# Swapping side chains on an antibody Fv against a BON domain-containing protein

The surface covered by this antibody Fv was mostly helical, with a small hydrophobic patch bordered by polar and charged side chains. It belonged to a BON domain-containing protein from Mycobacteriaceae, and the sequence may represent just one domain. Every structure and binding outcome here came from prediction, with nothing measured.

Target: MSTAQQAYDVLDRLDASGDRCTVAYQLADGTTRSIEGTMSTTEARVAVAVAADLGATRITIGRFDS

Starting Fv: VH: EVKLVESGPELKKPGETVKISCKASGFTDSSWLTNWVKQAPGKGLKWMGWIDTNTGEITYADDFKGRFAFSLETSASTAYLQINNLKNEDTATYFCARITVKYTAKIYWGQGTTLTVSS VL: DIVMTQAPATLSVTPGDRVSLSCRASQSLDVPAYWYQQKSHESPRLLLKYGSILMSGIPSRFSGSGSGSDFTLTINSVEPEDVGMYYCQNIGFGSFTFGGGTKLEIK

Computed backbone of the complex, before any changes:
Amino acid sequence: MSTAQQAYDVLDRLDASGDRCTVAYQLADGTTRSIEGTMSTTEARVAVAVAADLGATRITIGRFDS
Amino acid sequence: EVKLVESGPELKKPGETVKISCKASGFTDSSWLTNWVKQAPGKGLKWMGWIDTNTGEITYADDFKGRFAFSLETSASTAYLQINNLKNEDTATYFCARITVKYTAKIYWGQGTTLTVSS
Amino acid sequence: DIVMTQAPATLSVTPGDRVSLSCRASQSLDVPAYWYQQKSHESPRLLLKYGSILMSGIPSRFSGSGSGSDFTLTINSVEPEDVGMYYCQNIGFGSFTFGGGTKLEIK
Repeated sequence: MSTAQQAYDVLDRLDASGDRCTVAYQLADGTTRSIEGTMSTTEARVAVAVAADLGATRITIGRFDS
Repeated sequence: EVKLVESGPELKKPGETVKISCKASGFTDSSWLTNWVKQAPGKGLKWMGWIDTNTGEITYADDFKGRFAFSLETSASTAYLQINNLKNEDTATYFCARITVKYTAKIYWGQGTTLTVSS
Repeated sequence: DIVMTQAPATLSVTPGDRVSLSCRASQSLDVPAYWYQQKSHESPRLLLKYGSILMSGIPSRFSGSGSGSDFTLTINSVEPEDVGMYYCQNIGFGSFTFGGGTKLEIK
């Protein structure tokens, strides 16, 4: 299961709760990026797709439940 | 064949309401954002916002928070743009565009719906 | 919303010219801008994603560069069929604003 697929699976589980989330990812050169603020699961999916296209080796979804 | 087909041209008067449709066919994936884009005659593209075809979540661009409403008819694979209390400045071509939010970002555009609002 | 500013507004060129179109974001972007071509009476066509990645079917004379807040679309040798409008687009996380466009025309 790819790094992006793991992130999508987390987001799929979060859809029903309506919880906001955070996204961070690490690129192949070791550079890490954390997207400022919380976002909806839809917004997070856009971030995950971008991270995957950029070749991210790790994508982390944080959960916020209010 | 994967495509988006928008409803036909509309001629309206100020104060009326219009509902433009965007019907998707041939899509096998379920993770899409349907975007609406306005283009007034001779003007550039203006992003209006999107609706998530799975969750129904909506984001409106700042300039389109008001008289504009997005909705879905999931059973018909159709997204709608409704514009209430039409004004002359609503005269434009309205595009729908779908972007996938998984793995390989793909984008598909409808052909555009021309709306003319005049007294 | 992020404001995308394109320059010049109009570019009049001769076939074979090398041309560059400018796009500036109001703040640094984590994700480099998209570039579109729109011919008269048509839907926009995605040329480049993430500032520099050429989409399938797009001629190799199109290229892109830039990062942060400054992006450039280059057409190495303009052809008559390249006439049209060119737009950059922010691909931010939840906001997809367009630049005002650059019109490319042949003298």

Numbering runs sequentially along each chain. Binder residues are always marked heavy or light, and unmarked residues are the target's. Each design was made from, and compared with, the best one so far, called the reference.

## Design 1: heavy L33->M, T55->L and V101->L

Heavy L33 rested against T42, heavy T55 grazed D15 and T42, and heavy V101 lay against R45 and V46, its backbone hydrogen-bonded to Y8. The swaps were predicted to leave binding about the same, so the reference stayed.

Heavy M33 reached V46 and heavy L55 met D15, while heavy L101 kept only R45. Gains and losses may have cancelled.

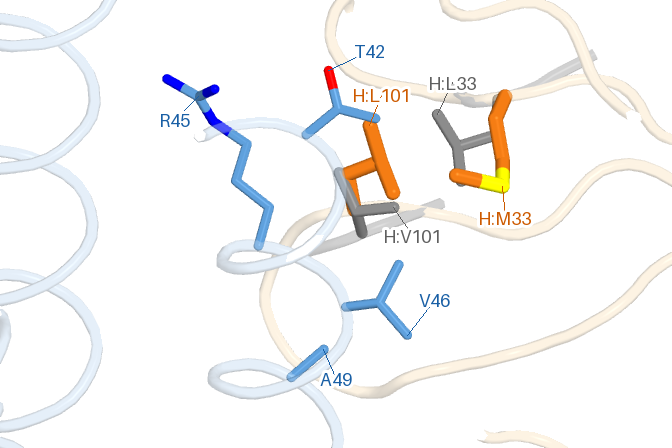
Heavy V101->L and L33->M near T42, R45 and V46, with old side chains gray, new ones orange and target residues blue. In every panel, a dashed line is a polar contact in that particular model; the text goes by what most predictions agree on, which may be fewer bonds.

## Design 2: heavy A105->P, light L29->V and V31->D

Heavy A105 brushed D53, light L29 had no consistent partner, and light V31 sat against V50. This set was expected neither to help nor to hurt, and was dropped.

Heavy P105 contacted A49, V50 and D53, and light V29 stayed uninvolved. Light D31 kept V50, adding a hydrogen bond to Y25 and a salt bridge to R33. Stripping water from the charges may have offset those gains.

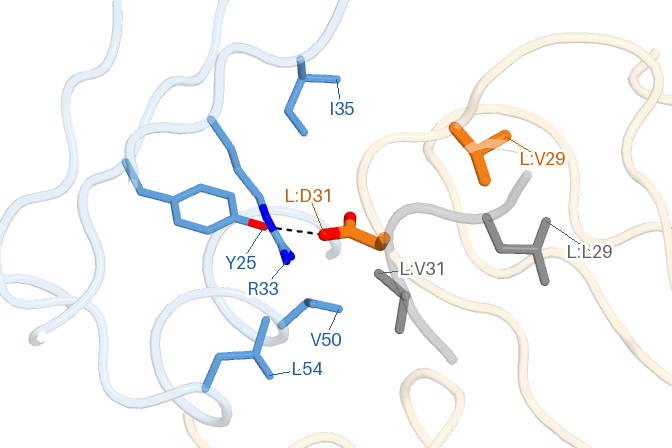
Light V31->D and L29->V, shown with Y25, R33 and V50.

## Design 3: heavy L33->Y

This swap put an aromatic ring in place of the CDR-H1 leucine touching T42. It was predicted to destabilize the complex and was rejected.

The model could not place the binder reliably. A rigid ring may fit poorly where a flexible methionine had seemed tolerable.

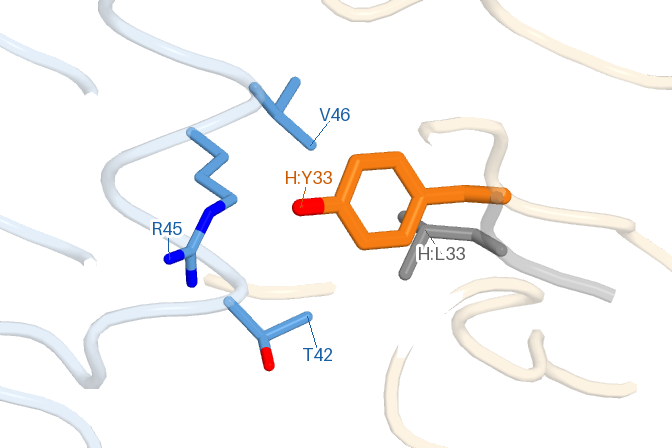
Heavy L33->Y beside T42, R45 and V46.

## Design 4: heavy D52->Q and A105->L, light F93->E

Heavy D52 hydrogen-bonded to T42, heavy A105 skimmed D53, and light F93 leaned on I35. Predicted binding hardly moved, and the reference stood.

The binding geometry was uncertain, so contacts could not explain the result or clear any one swap as harmless.

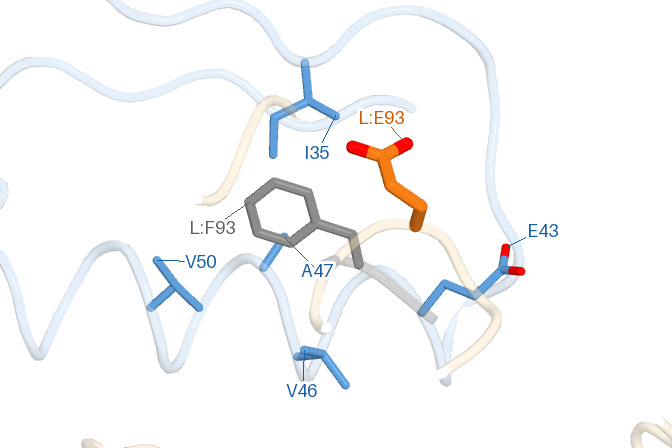
Light F93->E with I35, E43 and V46.

## Design 5: heavy V101->I and K102->Y, light F93->L

In CDR-H3, heavy V101 touched R45, V46 and Y8, and heavy K102 lay along Y8. Light F93 contacted I35. Together the swaps were predicted to boost binding, and this became the reference.

Heavy I101 retained R45 and V46, heavy Y102 lay against Y8 and hydrogen-bonded to Q5, and light L93 touched both I35 and M39. Better nonpolar fit and the added hydrogen bond plausibly contributed, though no swap was isolated.

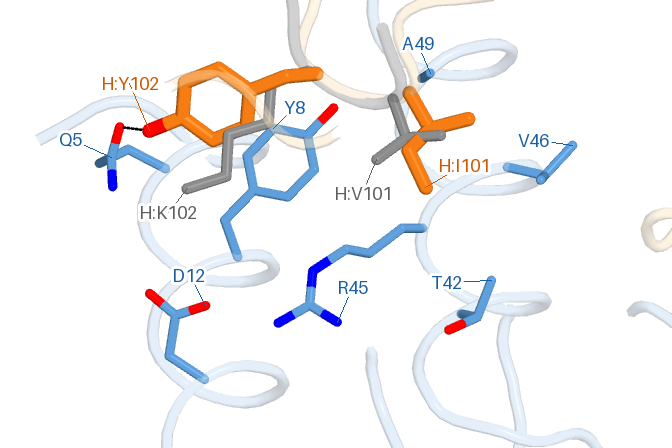
Heavy V101->I and K102->Y among Q5, Y8, R45 and V46.

## Design 6: heavy D52->N, E57->Y and Y102->V

All three old side chains made hydrogen bonds: heavy D52 to T42, heavy E57 to S40 and T42, and heavy Y102 to Q5. Replacing them was expected to hurt badly, and the design was discarded.

No dependable arrangement emerged. Disturbing polar anchors on both helices at once was a likely cause.

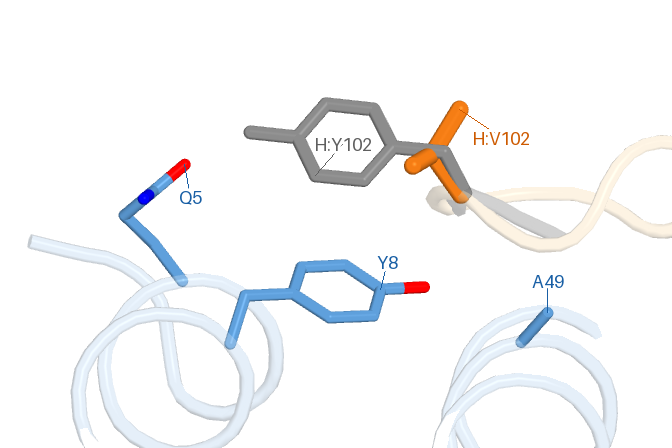
Heavy Y102->V near Q5, Y8 and A49.

## Design 7: heavy S31->Y

The small CDR-H1 serine only just reached R45. Tyrosine here was predicted to stabilize the complex and was carried forward.

Heavy Y31 rested against R45 and hydrogen-bonded to D12, apparently spanning a gap too wide for serine. Elsewhere, heavy Y103 gained contact with A52 and the heavy A105 backbone bonded to D53, suggesting that CDR-H3 also settled in better.

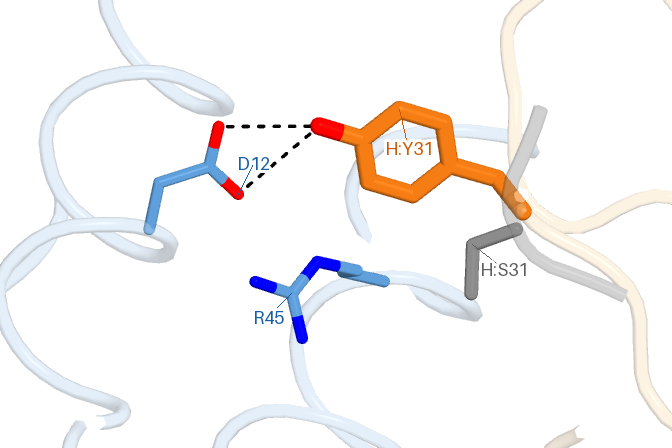
Heavy S31->Y with D12 and R45.

## Design 8: heavy D52->T

The CDR-H2 aspartate sat against T42 and hydrogen-bonded to it. Threonine was predicted to diminish binding sharply, so aspartate stayed.

Heavy T52 still touched T42 but without the bond. The heavy T55 bond to T42 vanished too, as did the recent CDR-H3 contacts with A52 and D53. A short, branched side chain probably could not support the polar network around T42.

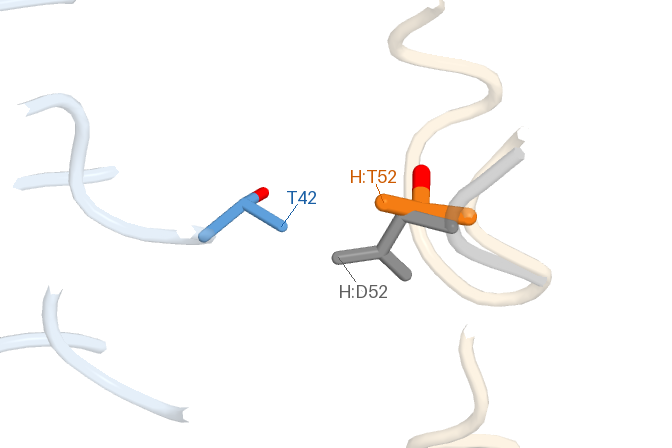
Heavy D52->T next to T42.

## Design 9: heavy L33->R

By now heavy L33 made only glancing contact with T42 and V46. Arginine was predicted to destabilize the complex severely and was not kept.

The binder's placement became unreliable. As with tyrosine, the site may have lacked room, and a partly buried charge could have added to the cost.

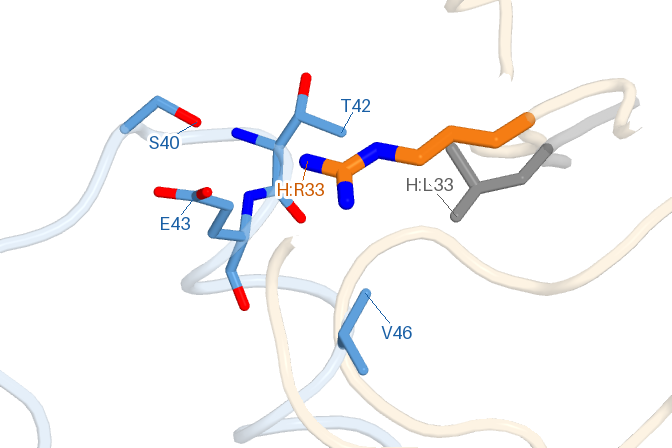
Heavy L33->R, overlaid on the earlier design's pose, with S40, T42, E43 and V46.

## Design 10: heavy T55->R and Y102->N, light L93->N

Heavy T55 hydrogen-bonded to T42, heavy Y102 engaged Q5 and Y8, and light L93 covered I35 and M39. The combination was expected to hurt greatly and was set aside.

Heavy R55 formed a salt bridge with D15 and hydrogen bonds to T41 and T42. However, heavy N102 merely brushed Y8 and A49, light N93 found no stable partner, and heavy Y31 lost D12 and R45. The lost packing seemingly outweighed the new polar contacts.

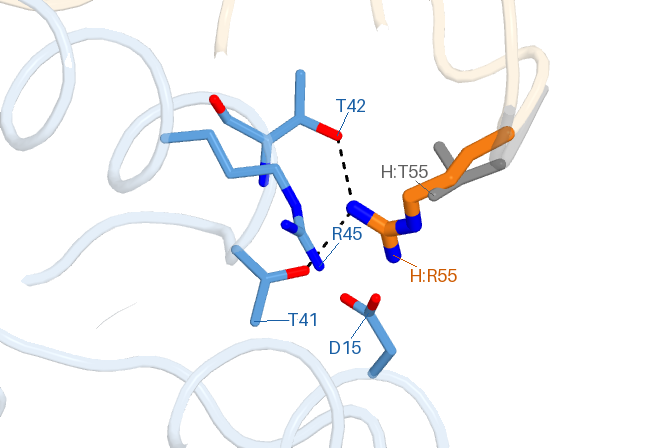
Heavy T55->R among D15, T41, T42 and R45.

## Design 11: heavy A105->L

Heavy A105 contributed a backbone hydrogen bond to D53. Leucine was predicted to boost binding, giving a new reference.

Heavy L105 settled against A49 and V50, probably burying more of that nonpolar patch. D53 gained bonds to heavy T104 and the heavy Y103 backbone, although light L93 lost I35. In design 4, the accompanying swaps or the different background may have masked this benefit.

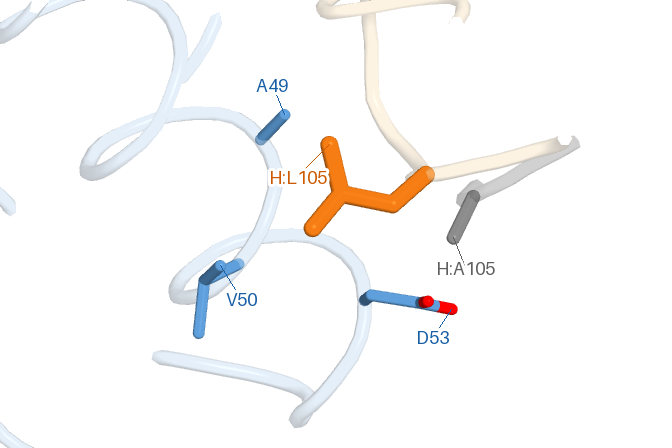
Heavy A105->L beside A49, V50 and D53.

## Design 12: heavy T104->R and K106->D, light D30->L

Heavy T104 hydrogen-bonded to D53, heavy K106 had no regular contact, and light D30 grazed R33. These swaps were expected to help, and all three joined the reference.

Light L30 lay against I35 and V50, with a backbone hydrogen bond to R33. Heavy R104 only skimmed A49 and D53, and heavy D106 remained uninvolved. The leucine's hydrophobic contact was the most visible explanation, but it was not tested alone.

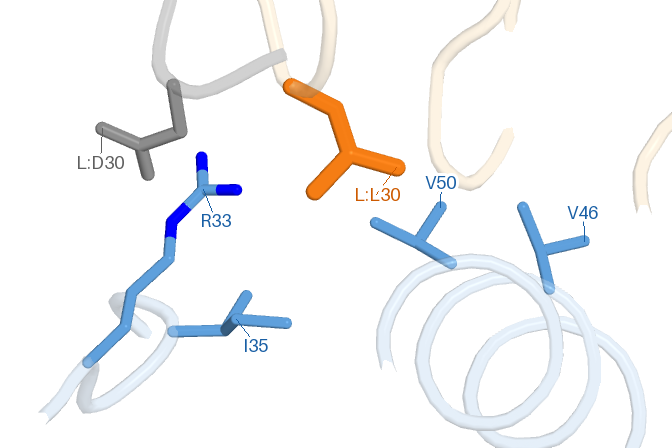
Light D30->L with R33, I35, V46 and V50.

## Design 13: heavy Y102->R

The tyrosine lay against Y8 and hydrogen-bonded to Q5. With arginine, the complex was predicted to be destabilized, so the reference held.

Heavy R102 reproduced both contacts, leaving no local explanation. Heavy Y31 did lose packing against Y8 and D12, and heavy Y103 its bond to S2, so the ring may have helped position its neighbors.

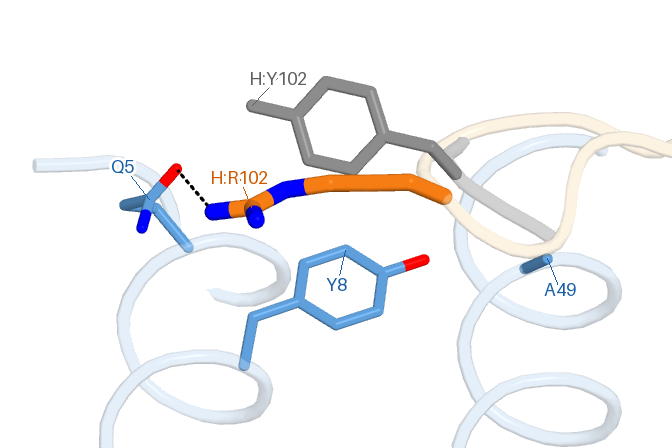
Heavy Y102->R facing Q5, Y8 and A49.

## Design 14: heavy Y31->Q, D52->N and R104->H

Heavy Y31 contacted Y8, D12 and R45, heavy D52 bonded to T42, and heavy R104 lightly touched A49 and D53. The trio was predicted to diminish binding and was dropped.

Heavy N52 preserved the T42 bond and heavy H104 bonded to D53. Heavy Q31 hydrogen-bonded to R45 but gave up Y8 and D12, and the heavy I101 backbone lost Y8. Removing the ring was a plausible, unisolated cause.

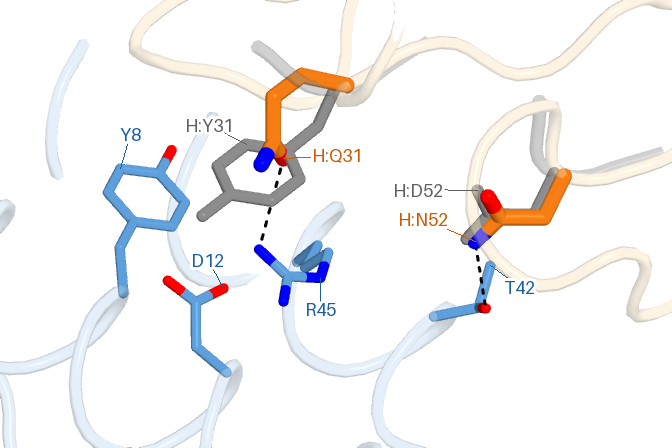
Heavy Y31->Q and D52->N with Y8, D12, T42 and R45.

## Design 15: heavy Y31->F and Y103->V, light Y50->G

Heavy Y31 hydrogen-bonded to D12. Heavy Y103 bonded to S2, Q5, Y8 and D53 through its side chain or backbone, and touched A4 and A52. Light Y50 engaged D53 and L54. Losing these tyrosines was predicted to destabilize the complex greatly, and the reference remained.

The binder shifted. Heavy F31, lacking a hydroxyl, kept only R45, heavy V103 had no lasting contact, and light G50 scarcely reached V50 and L54. Probably too many anchors had gone at once.

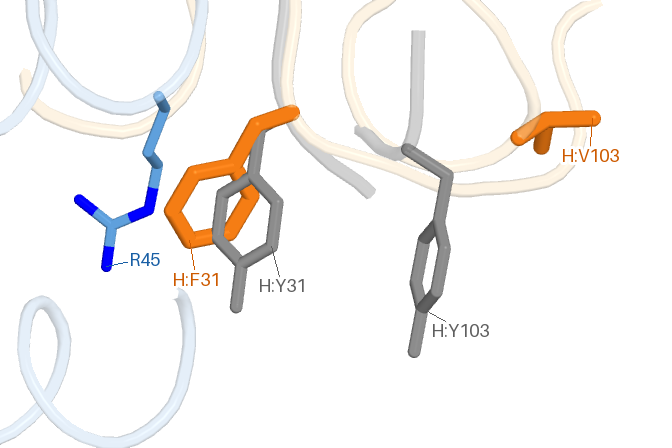
Heavy Y103->V and Y31->F near R45, with the old binder superimposed on the new pose.

## Design 16: heavy Y102->S, light Y50->M and G92->L

Heavy Y102 held Q5 and Y8, light Y50 hydrogen-bonded to D53 and touched L54, and light G92 brushed V46. The swaps were expected to hurt substantially, and none was kept.

Heavy S102 managed only a backbone bond to Y8, and heavy Y103 lost S2 and A4. Light M50 contacted V50, D53 and L54 but lacked the hydrogen bond, while light L92 found no partner. Nonpolar bulk apparently could not replace the tyrosines' interactions.

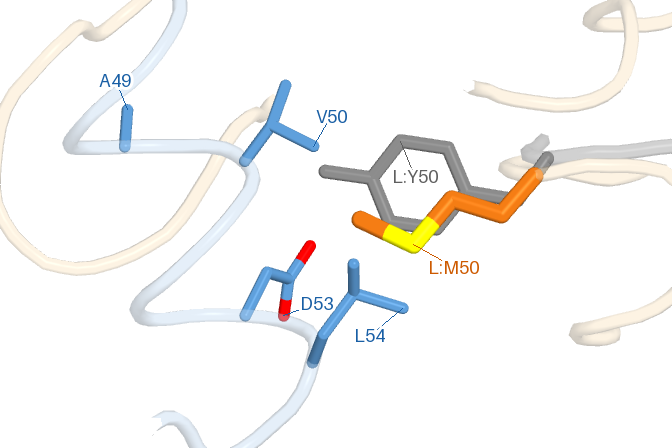
Light Y50->M alongside V50, D53 and L54.

## Design 17: light V31->F

This CDR-L1 valine rested on V50. Phenylalanine left predicted binding essentially unchanged, so valine stayed.

Light F31 also touched V50, while CDR-H3 traded some contacts with V46, A49 and A52 for others with Q5 and D53. Together with design 2, this suggested a tolerant position.

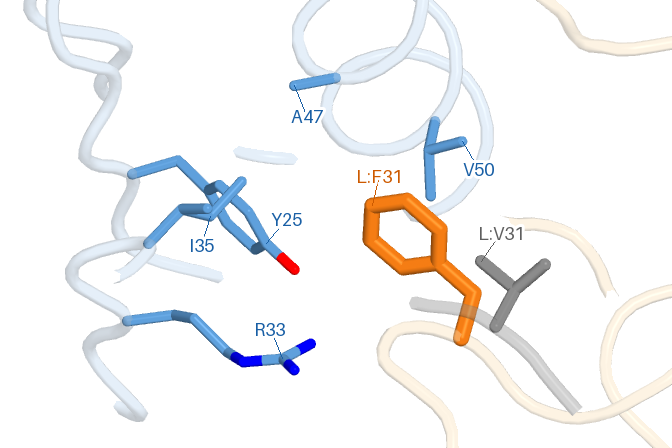
Light V31->F near Y25, R33, I35 and V50.

## Design 18: heavy L33->Q and L105->Y, light L30->I

Heavy L33 grazed T42 and V46, heavy L105 covered V46, A49 and V50, and light L30 touched R33, I35 and V50. The swaps were predicted to diminish binding markedly and were rejected.

The binder moved, with heavy Q33 out of steady contact and heavy Y105 retaining only V46. Light I30 kept its backbone bond to R33 but now faced E43, V46 and A47, and heavy Y31 lost Y8 and D12. A poorer fit over the hydrophobic patch may have driven the shift.

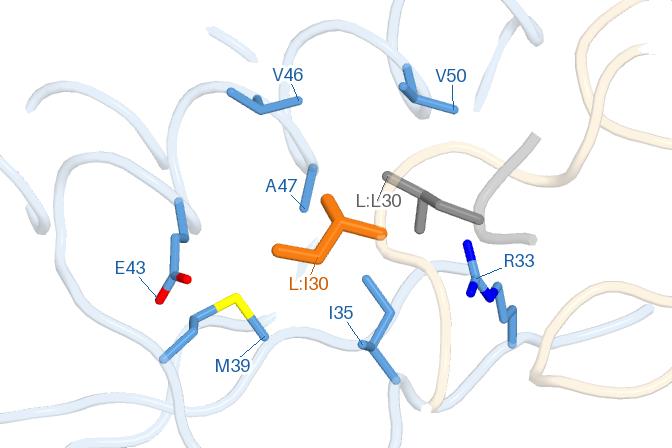
Light L30->I with R33, I35, E43, V46, A47 and V50.

## The best design and what the target wants

Design 12 was the best overall, with a confidently modelled interface and far better predicted binding than the start. It carried heavy S31->Y, V101->I, K102->Y, T104->R, A105->L and K106->D, plus light D30->L and F93->L.

Final Fv: VH: EVKLVESGPELKKPGETVKISCKASGFTDSYWLTNWVKQAPGKGLKWMGWIDTNTGEITYADDFKGRFAFSLETSASTAYLQINNLKNEDTATYFCARITIYYRLDIYWGQGTTLTVSS VL: DIVMTQAPATLSVTPGDRVSLSCRASQSLLVPAYWYQQKSHESPRLLLKYGSILMSGIPSRFSGSGSGSDFTLTINSVEPEDVGMYYCQNIGLGSFTFGGGTKLEIK

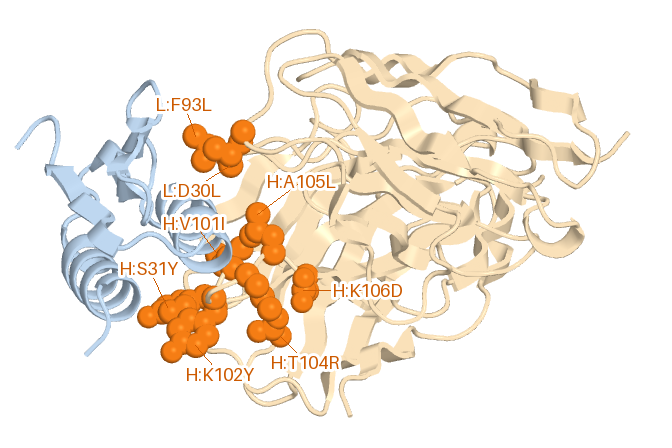
The final complex, with the target pale blue, the binder pale orange and side chains changed from the start as orange spheres.

The predictions favored tyrosines at heavy 31, 102 and 103, where rings could meet Y8 and R45 while hydroxyls reached D12, Q5 and S2. Over I35, M39, V46, A49 and V50, they favored medium aliphatic side chains: heavy I101 and L105, and light L30 and L93. Single swaps directly supported heavy Y31, Y102, L105, L33 and D52, while the other preferences rested on combined swaps or modelled contacts.

Polar anchors completed the interface. Heavy D52 and E57 held T42 beside heavy W50, although heavy E57 sat close to the like-charged E43. Light K49 and Y50 held D53, and light 31 tolerated varied side chains.

The predictions argued against tyrosine or arginine at heavy 33, threonine at heavy 52, and giving up the interface tyrosines. New salt bridges did not improve the designs that carried them, and the modelled gains came with side chains that added packing while the polar anchors stayed in place.